Student: The target is a lipoyl-binding domain-containing protein from Cetobacterium: MKKESFNIEDLIKILDKNKLTEINYEEPNFKITIKKPLEVASQKSVEKIMPKIEKEVKVNTKEILSNSIGRFFYKTSSGDDIISVGDQIKVGQDIGYITTIGVKNHVKATVSGEIEEICLENGGIADYGKVLLKVKSN

The starting binder is a nanobody, numbered sequentially along its chain: QVQLVESGGGLVQAGGSLRLSCAASGFTLSNEIMAWFRRAPGKEREFVAAINSRTGSTFYTDSVKGRFTISRDHAKNTVSLQMNSLRPEDTAVYYCATENTYTDKDYWGQGTRVTVSA

Predicted complex (target, then binder):
Amino acid sequence: MKKESFNIEDLIKILDKNKLTEINYEEPNFKITIKKPLEVASQKSVEKIMPKIEKEVKVNTKEILSNSIGRFFYKTSSGDDIISVGDQIKVGQDIGYITTIGVKNHVKATVSGEIEEICLENGGIADYGKVLLKVKSN
Amino acid sequence: QVQLVESGGGLVQAGGSLRLSCAASGFTLSNEIMAWFRRAPGKEREFVAAINSRTGSTFYTDSVKGRFTISRDHAKNTVSLQMNSLRPEDTAVYYCATENTYTDKDYWGQGTRVTVSA
């Protein structure tokens, strides 16, 4: 779960500054609607919990996504780790591979940082765009 | 007995279209990934497109993106490859393939030939 510091006050400022009664904020894995509860006339709004202006990714956590469809491997065939949680990686670094019915597609890091989480088991099926790694950028 | 049979190949002029079909029979097992591969004369077999039958997610090799569309018809137990804007370099034998989730065994069809004339 993302534990980023949401800044609801910034969204509330935007709502007030623009005289809106409702703001809808949505991320790939997060959606929130903020309405002013006081008054609807004159573009006043109903208020809900409002996250900060952007996304948890501004808390320096980034994701590396699957570049194909198939089984993701971050261990070699002999069982040696290609990557582990805690490893420092660089953009372009080989972090594993995805096999599609026996054909390998290497996965390259798209961000630099420390691997915080490997999001599926070795050999788990990944669709295109599935989050493979969560990386704490510097 | 699992069997994959491709059909729909043939001779077509560059710029034309073909639709390949792959009929699956004899399997009652859940197969999540179905794919098309192709083999040009004198070359190794290469990946073309795949679909996750459960999620509907698709993936294509770069040279066919925007021209080819893979789809699955669960009712007919078929997977299809719509090939538009064909080019001579698409000439190949096209193979349908799947992996059985429980046995990790790959199943391949015998292939259907596609020839694209200039």
């Amino acid at each position: 779960m993302k534990k980023e510091s949401f800044n609801i006050e910034d969204l509330i400022k935007i709502l007030d500054k623009n005289k809106l009664t409702e703001i809808n904020y949505e991320e790939p894995n997060f959606k929130i609607t903020i309405k002013k509860p006081l008054e609807v006339a004159s573009q006043k709004s109903v208020e809900k919990i409002m996250p900060k202006i952007e996304k948890e990714v501004k808390v320096n956590t980034k994701e590396i996504l699957s570049n194909s469809i198939g089984r993701f491997f971050y261990k070699t065939s002999s069982g040696d780790d290609i990557i582990s949680v805690g490893d420092q990686i660089k953009v372009g670094q080989d972090i594993g591979y995805i096999t599609t019915i026996g054909v390998k597609n290497h996965v390259k890091a798209t961000v630099s940082g420390e691997i915080e989480e490997i999001c599926l088991e070795n050999g788990g099926i990944a669709d295109y765009g599935k989050v493979l790694l969560k990386v704490k950028s510097n | 007995q699992v069997q994959l049979v491709e059909s729909g190949g043939g001779l077509v002029q560059a710029g034309g279209s073909l639709r390949l079909s792959c009929a699956a029979s004899g399997f009652t097992l859940s197969n999540e990934i179905m794919a098309w591969f192709r083999r040009a004369p004198g070359k190794e077999r290469e990946f073309v497109a795949a679909i996750n039958s459960r999620t509907g997610s698709t993936f294509y090799t770069d040279s066919v993106k925007g021209r080819f569309t893979i789809s699955r018809d669960h009712a007919k137990n078929t997977v299809s490859l719509q090939m538009n804007s064909l080019r001579p370099e698409d000439t190949a034998v096209y193979y349908c393939a799947t992996e059985n989730t429980y046995t990790d065994k790959d199943y391949w069809g015998q292939g259907t030939r596609v020839t694209v004339s200039a």

Where does it sit?

Tutor: On a patch of strands and loops, where the target presents hydrophobic Ile69 and Ile101 along with charged Arg71 and Asp127. All structures and outcomes here are computed predictions, not measurements.

Student: Would Ala35Trp/Phe59Val strengthen the binder's grip on the target?

Tutor: No, the predicted grip weakens. In CDR1, Ala35 only grazes target Ile101, while tryptophan presses against Ile69, Thr100 and Ile101. In CDR2, Phe59 covers target Asn67, Ser68, Ile69 and Tyr128, but valine reaches only Ile69. Binder Ile33, Phe37 and Ala97 also lose contacts, so the tryptophan may be wedging its neighbours away.

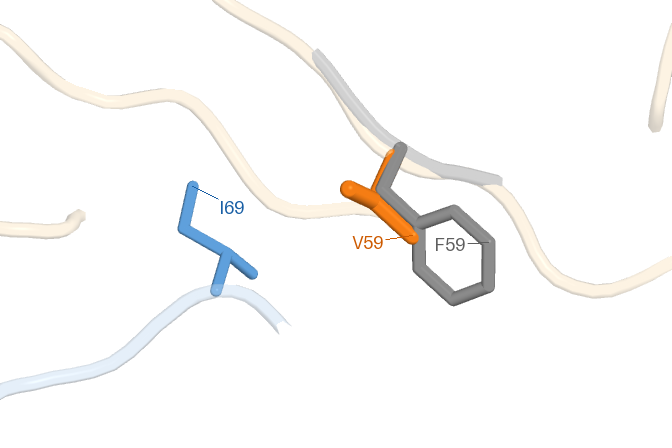
Phe59Val beside target Ile69, with the old binder laid onto the new pose, the old side chain gray, the new one orange and target residues blue. Dashes in these pictures mark polar contacts in a single prediction; only those that persist from model to model count as bonds in the text.

Student: With Thr55Gly, is binding tightened or loosened?

Tutor: Greatly loosened, according to the prediction. Thr55 in CDR2 hydrogen-bonds to target Asp127, whereas glycine makes no lasting contact. A hydroxyl suits a carboxylate, and losing that pairing probably explains the drop.

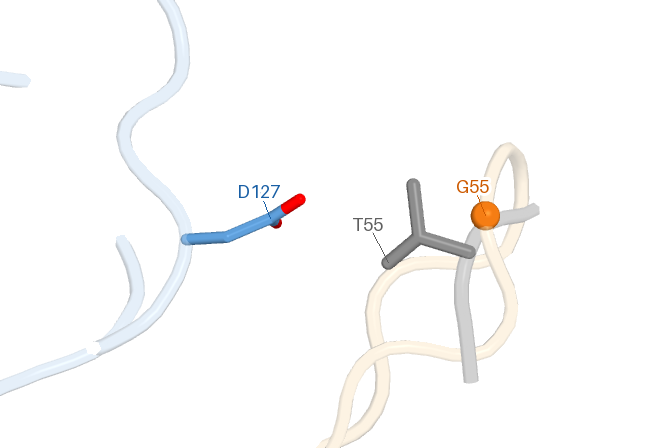
Thr55Gly beside target Asp127.

Student: Does Thr58Val/Glu99Ile give the target a stronger partner than the running best?

Tutor: No, a far weaker one is predicted. Glu99 in CDR3 trades its salt bridge with target Arg71 for hydrophobic contact with Ile101. Binder position 58 just brushes target Tyr128 either way, so the lost charge pair is the likelier cause.

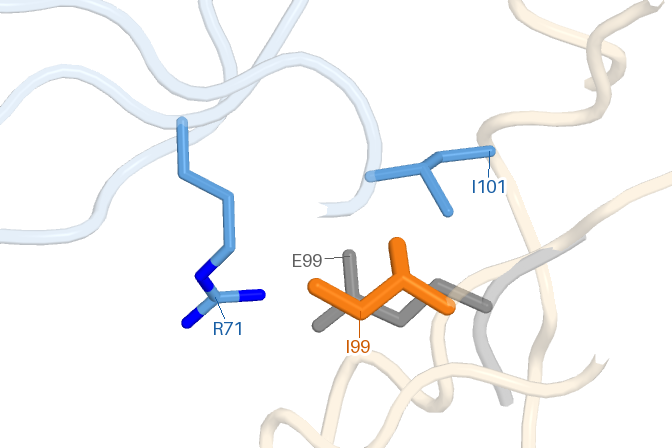
Glu99Ile with target Arg71 and Ile101.

Student: What is the net effect of Asn52Thr/Ser57Lys?

Tutor: A large loss in predicted binding. In CDR2, Asn52 hydrogen-bonds to target Asp127 and Ser57 rests against it. Lysine might seem a natural partner for that acid, but the mutant cannot be placed reliably, so its contacts are unknown.

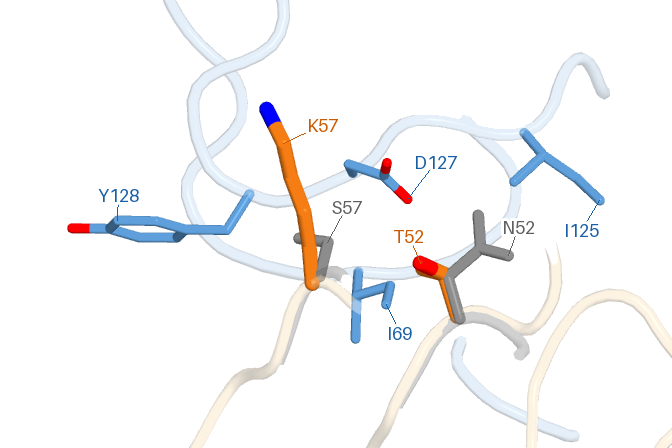
Asn52Thr/Ser57Lys laid onto the earlier design's pose, with target Ile69, Ile125, Asp127 and Tyr128.

Student: Were the binder to carry Ser53Tyr/Asp104Gly, how would it fare?

Tutor: Better, by the prediction, and this mutant becomes the running best. Neither position 53 in CDR2 nor 104 in CDR3 touches the target consistently, before or after, and binder Ile33 loses contact with target Ile101. The contacts do not explain the gain.

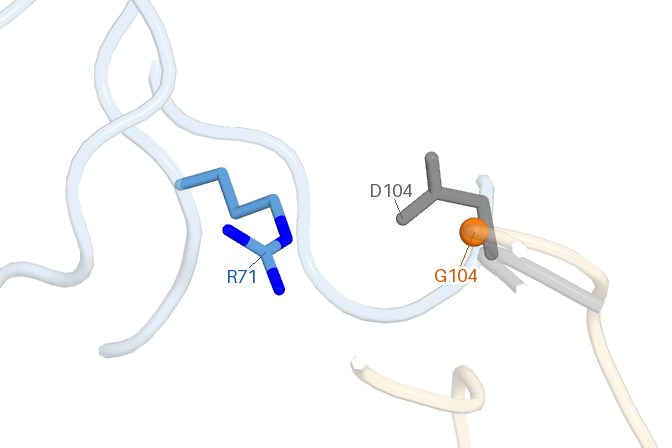
Asp104Gly with target Arg71.

Student: Could Asp106Lys boost binding?

Tutor: Yes, a boost is predicted, and it carries forward. Both side chains at this CDR3 position lie against target Ile101, but lysine's longer hydrocarbon stem may suit it better. Binder Ile33 regains its contact there, and binder Asn100 and Thr101 gain backbone hydrogen bonds to target Arg71, suggesting a better-seated loop.

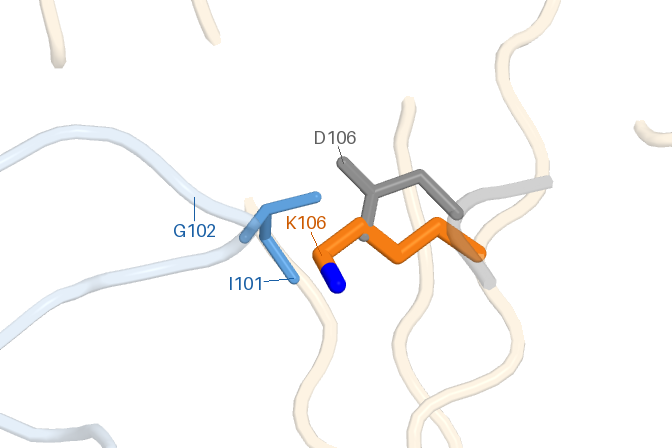
Asp106Lys with target Ile101 and Gly102.

Student: Would Ile51Leu/Glu99Asn strengthen the grip?

Tutor: No, the modelled grip is much weaker. Position 51 in CDR2 hardly meets target Ile69 either way. Neutral Asn99 lies against target Ile101 and gives up the Arg71 salt bridge. Among other shifts, binder Asn100 loses its bond to Arg71 and binder Thr101 leaves target Ile125, so the glutamate may anchor this stretch of CDR3.

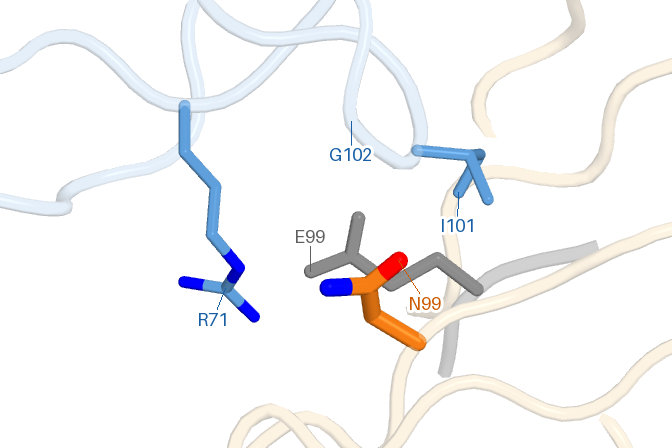
Glu99Asn with target Arg71, Ile101 and Gly102.

Student: Does Thr55Ser/Glu99Trp tighten or loosen binding?

Tutor: It is predicted to loosen it sharply, with no dependable pose emerging. Serine keeps a hydroxyl like the one Thr55 offers target Asp127, whereas bulky tryptophan cannot replace the salt bridge to Arg71. That makes tryptophan the main suspect, without clearing serine.

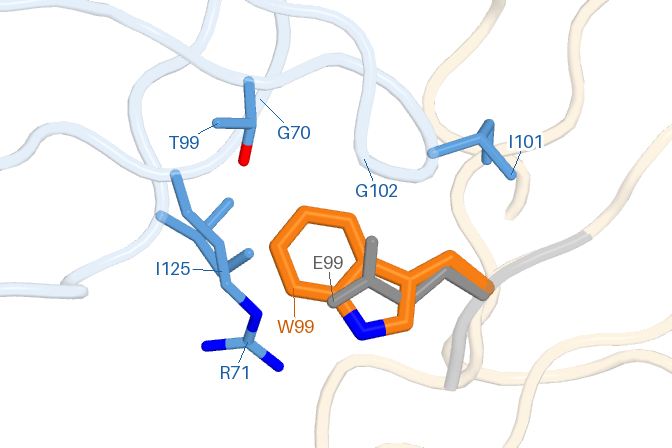
Glu99Trp laid onto the earlier design's pose, with target residues including Arg71, Ile101 and Ile125.

Student: Does Thr55Gln make a stronger partner?

Tutor: No, a much weaker one in the prediction. Glutamine can donate hydrogen bonds, yet it only skims target Asp127 where threonine bonds to it, and binder Ser57 loses its packing there. It is probably too long for the spot.

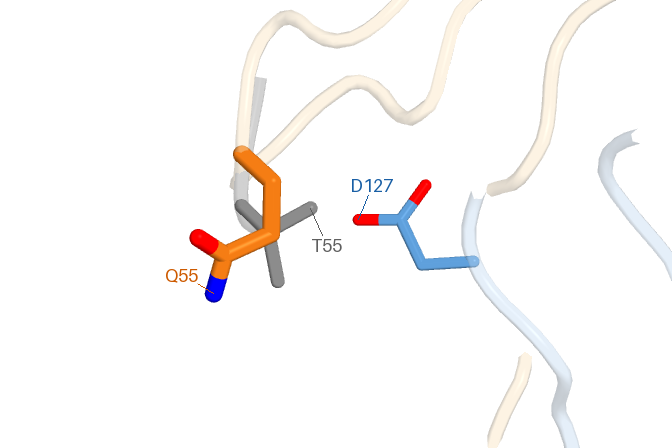
Thr55Gln beside target Asp127.

Student: What is the net effect of altering the running best with Thr55Lys?

Tutor: A large computed loss. Despite its opposite charge, lysine scarcely contacts target Asp127, and threonine's hydrogen bond disappears. Binder Ser57 switches from packing to hydrogen bonding with that aspartate, apparently without compensating. Fit seems to matter more than charge here.

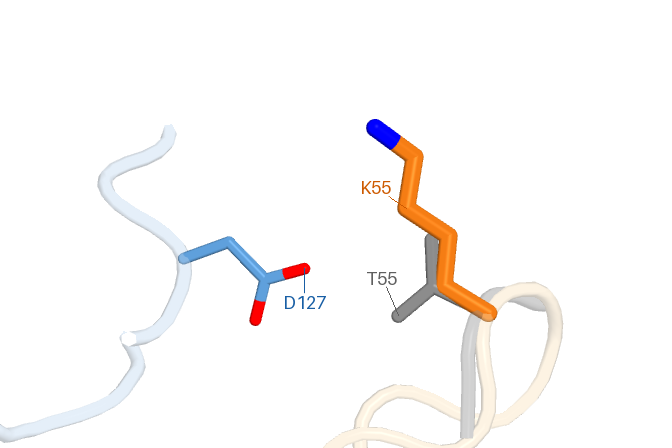
Thr55Lys beside target Asp127, with the old binder laid onto the new pose.

Student: How would Thr58Ala/Thr101Leu fare against the running best?

Tutor: Far worse, as modelled. Binder position 58 stays marginal, and Leu101 keeps threonine's backbone bond to target Arg71 and its contact with Ile125. Binder Asn100 loses its bond to Arg71, but Ser57 and Glu99 gain hydrogen bonds. These mixed changes leave so large a drop unexplained.

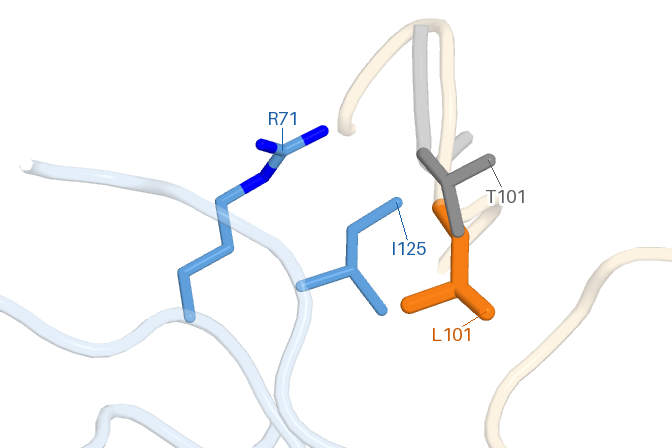
Binder Thr101Leu with target Arg71 and Ile125.

Student: Could Ala35Tyr/Phe59Ile boost binding?

Tutor: No, predicted binding falls steeply. Tyrosine presses on target Thr100 and Ile101, which alanine only grazes, while Ile59 keeps phenylalanine's partners except Asn67. Binder Ile33, Phe37 and Phe47 lose their contacts with target Ile101, Val103 and Thr100, respectively. As with tryptophan, bulk at 35 seems to disrupt the surrounding packing.

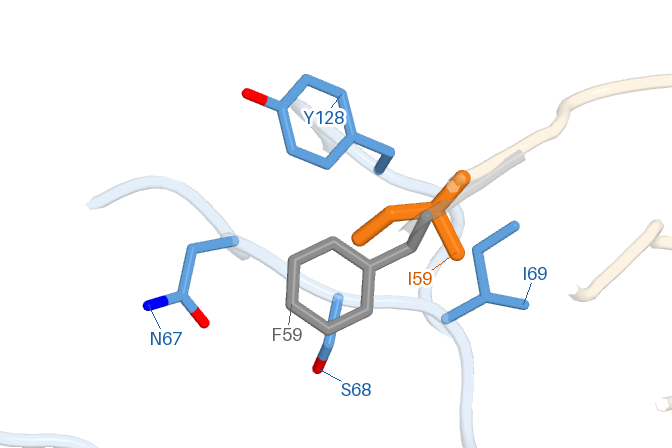
Phe59Ile with target Asn67, Ser68, Ile69 and Tyr128.

Student: Would Ser57Gly/Glu99Trp strengthen the grip?

Tutor: No, the expected grip is far weaker, and the pose is uncertain. The mutations remove both the serine side chain beside target Asp127 and the charge facing Arg71. Either could contribute, though every replacement of Glu99 so far accompanies a large loss.

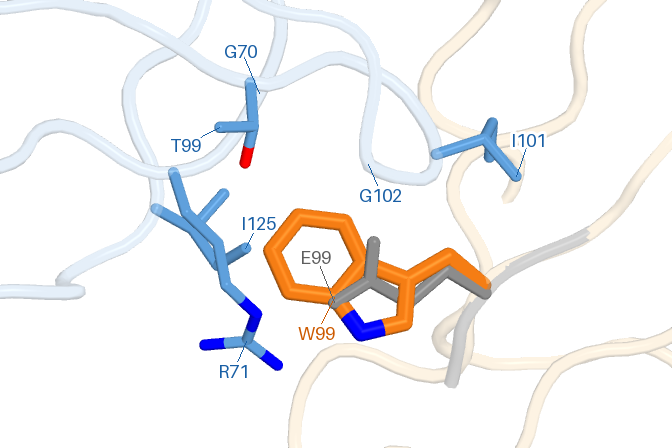
Glu99Trp on the earlier design's pose, with target residues including Gly70, Arg71 and Ile101.

Student: With Ser57Asp, is binding tightened or loosened?

Tutor: Loosened, going by the prediction. Aspartate stays against target Asp127, as serine does, and adds contact with Ile69 and a hydrogen bond to the Tyr128 backbone. However, two negative charges now sit close together, and their repulsion probably outweighs those additions.

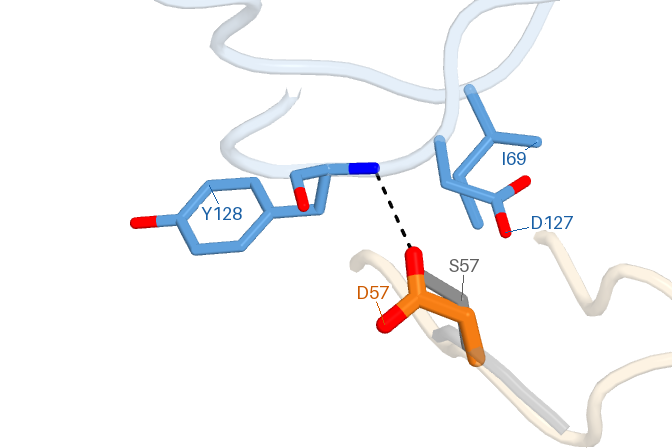
Ser57Asp with target Ile69, Asp127 and Tyr128.

Student: Does Phe59Asn/Thr98Ala give the target a stronger partner?

Tutor: Yes, a stronger one is predicted, and it becomes the running best. Asn59 lets go of target Asn67 but keeps Ser68, Ile69 and Tyr128, while position 98 in CDR3 still only brushes target Ile101. Binder Ala35 now nestles against Ile101, and Ala50 against Ile69. The smaller side chains may let the surfaces settle closer, though neither mutation can be credited alone.

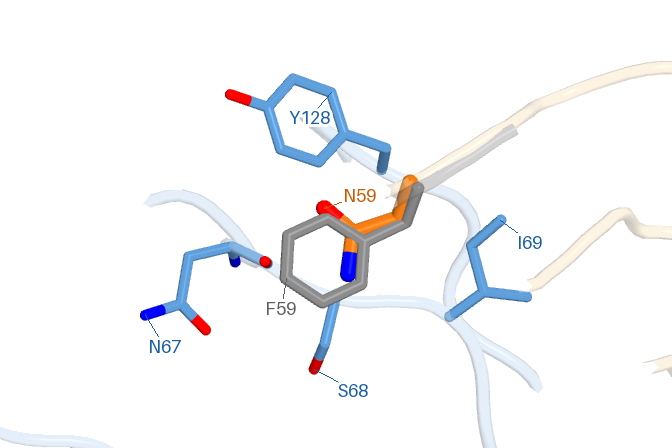
Phe59Asn with target Asn67, Ser68, Ile69 and Tyr128.

Student: What is the net effect of Thr101Ile in the binder?

Tutor: Essentially none is predicted, so threonine stays. Both residues touch target Ile125 and bond to Arg71 through the backbone, an interaction that needs no side-chain hydroxyl.

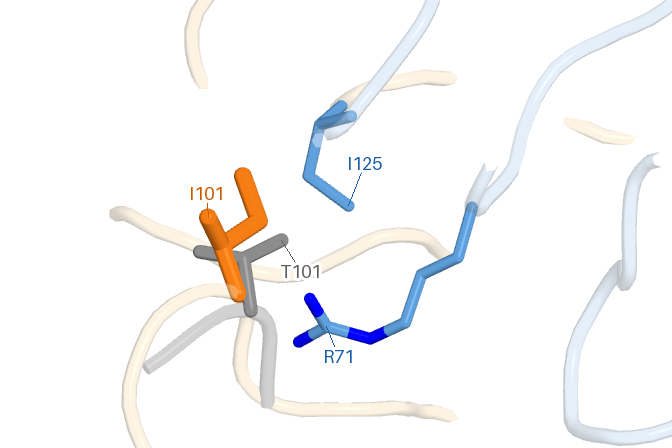
Binder Thr101Ile with target Arg71 and Ile125.

Student: Were the binder to carry Asn52Arg, how would it fare?

Tutor: Far worse, in the prediction. Asparagine lies against target Asp127 and hydrogen-bonds to it, while arginine forms a salt bridge there and reaches Ile125. Those contacts look favorable and do not explain the loss, though a compact side chain may simply fit better.

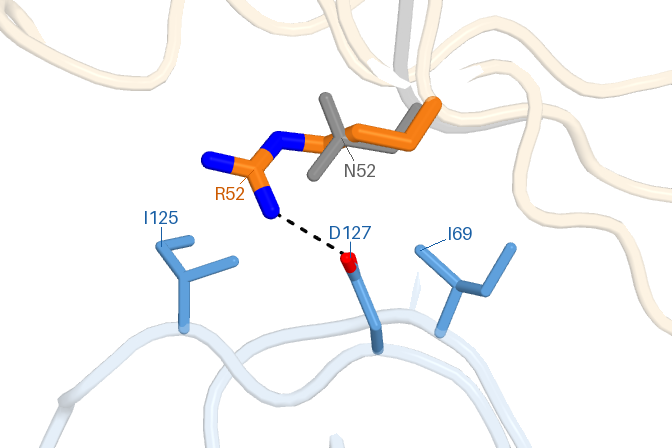
Asn52Arg with target Ile69, Ile125 and Asp127.

Student: Could Ala35Thr/Ala97Val boost binding?

Tutor: No, computed binding drops sharply. Both alanines touch target Ile101. Val97 in CDR3 still does, but Thr35 meets target Thr100 instead, while binder Ile33 loses Ile101 and Ala50 loses Ile69. Even modest extra bulk may hold the surfaces apart.

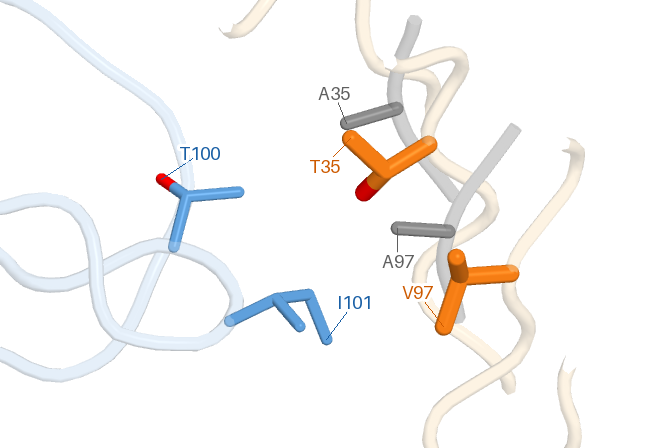
Ala35Thr/Ala97Val with target Thr100 and Ile101.

Student: Which mutant ranks best overall?

Tutor: The one carrying Ser53Tyr/Phe59Asn/Thr98Ala/Asp104Gly/Asp106Lys, which ranks far above the start and has a confidently predicted interface. Its sequence is: QVQLVESGGGLVQAGGSLRLSCAASGFTLSNEIMAWFRRAPGKEREFVAAINYRTGSTNYTDSVKGRFTISRDHAKNTVSLQMNSLRPEDTAVYYCAAENTYTGKKYWGQGTRVTVSA

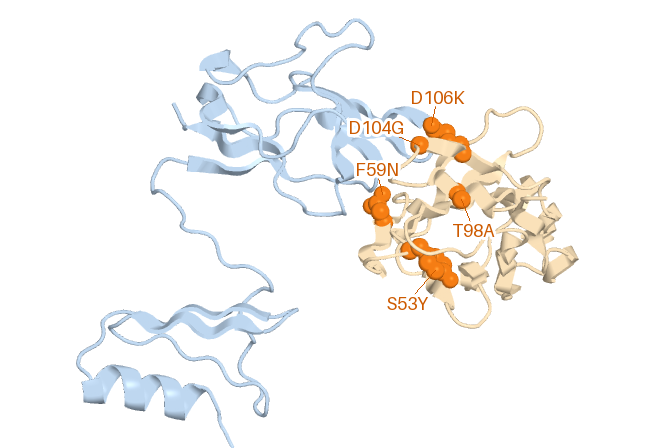
The whole final complex, with the target pale blue, the binder pale orange and side chains that differ from the start as orange spheres.

Student: So what does this target want from a binder?

Tutor: The predictions favor close packing around its isoleucines. Target Ile101 is surrounded by binder Ile33, Ala35, Ala97, Lys106 and the framework aromatics Phe37 and Trp108, with Phe47 on neighbouring Thr100. Small side chains seem best at 35 and 97, and lysine beats aspartate at 106. Target Ile69 meets binder Ile33, Ala50 and Asn59, so position 59 needs no aromatic ring.

They also favor short polar side chains around target Asp127, namely binder Asn52, Thr55 and Ser57. Target Arg71 pairs with binder Glu99 and the backbone at binder position 101, where threonine or isoleucine serves. The case for an acid at 99 is consistent, although it rests on double mutants.

The changes to avoid, on these predictions, are added bulk at 35, loss of the charge at 99, an acid at 57, glycine at 55, and long side chains at 52 or 55, even when their charge complements the target's.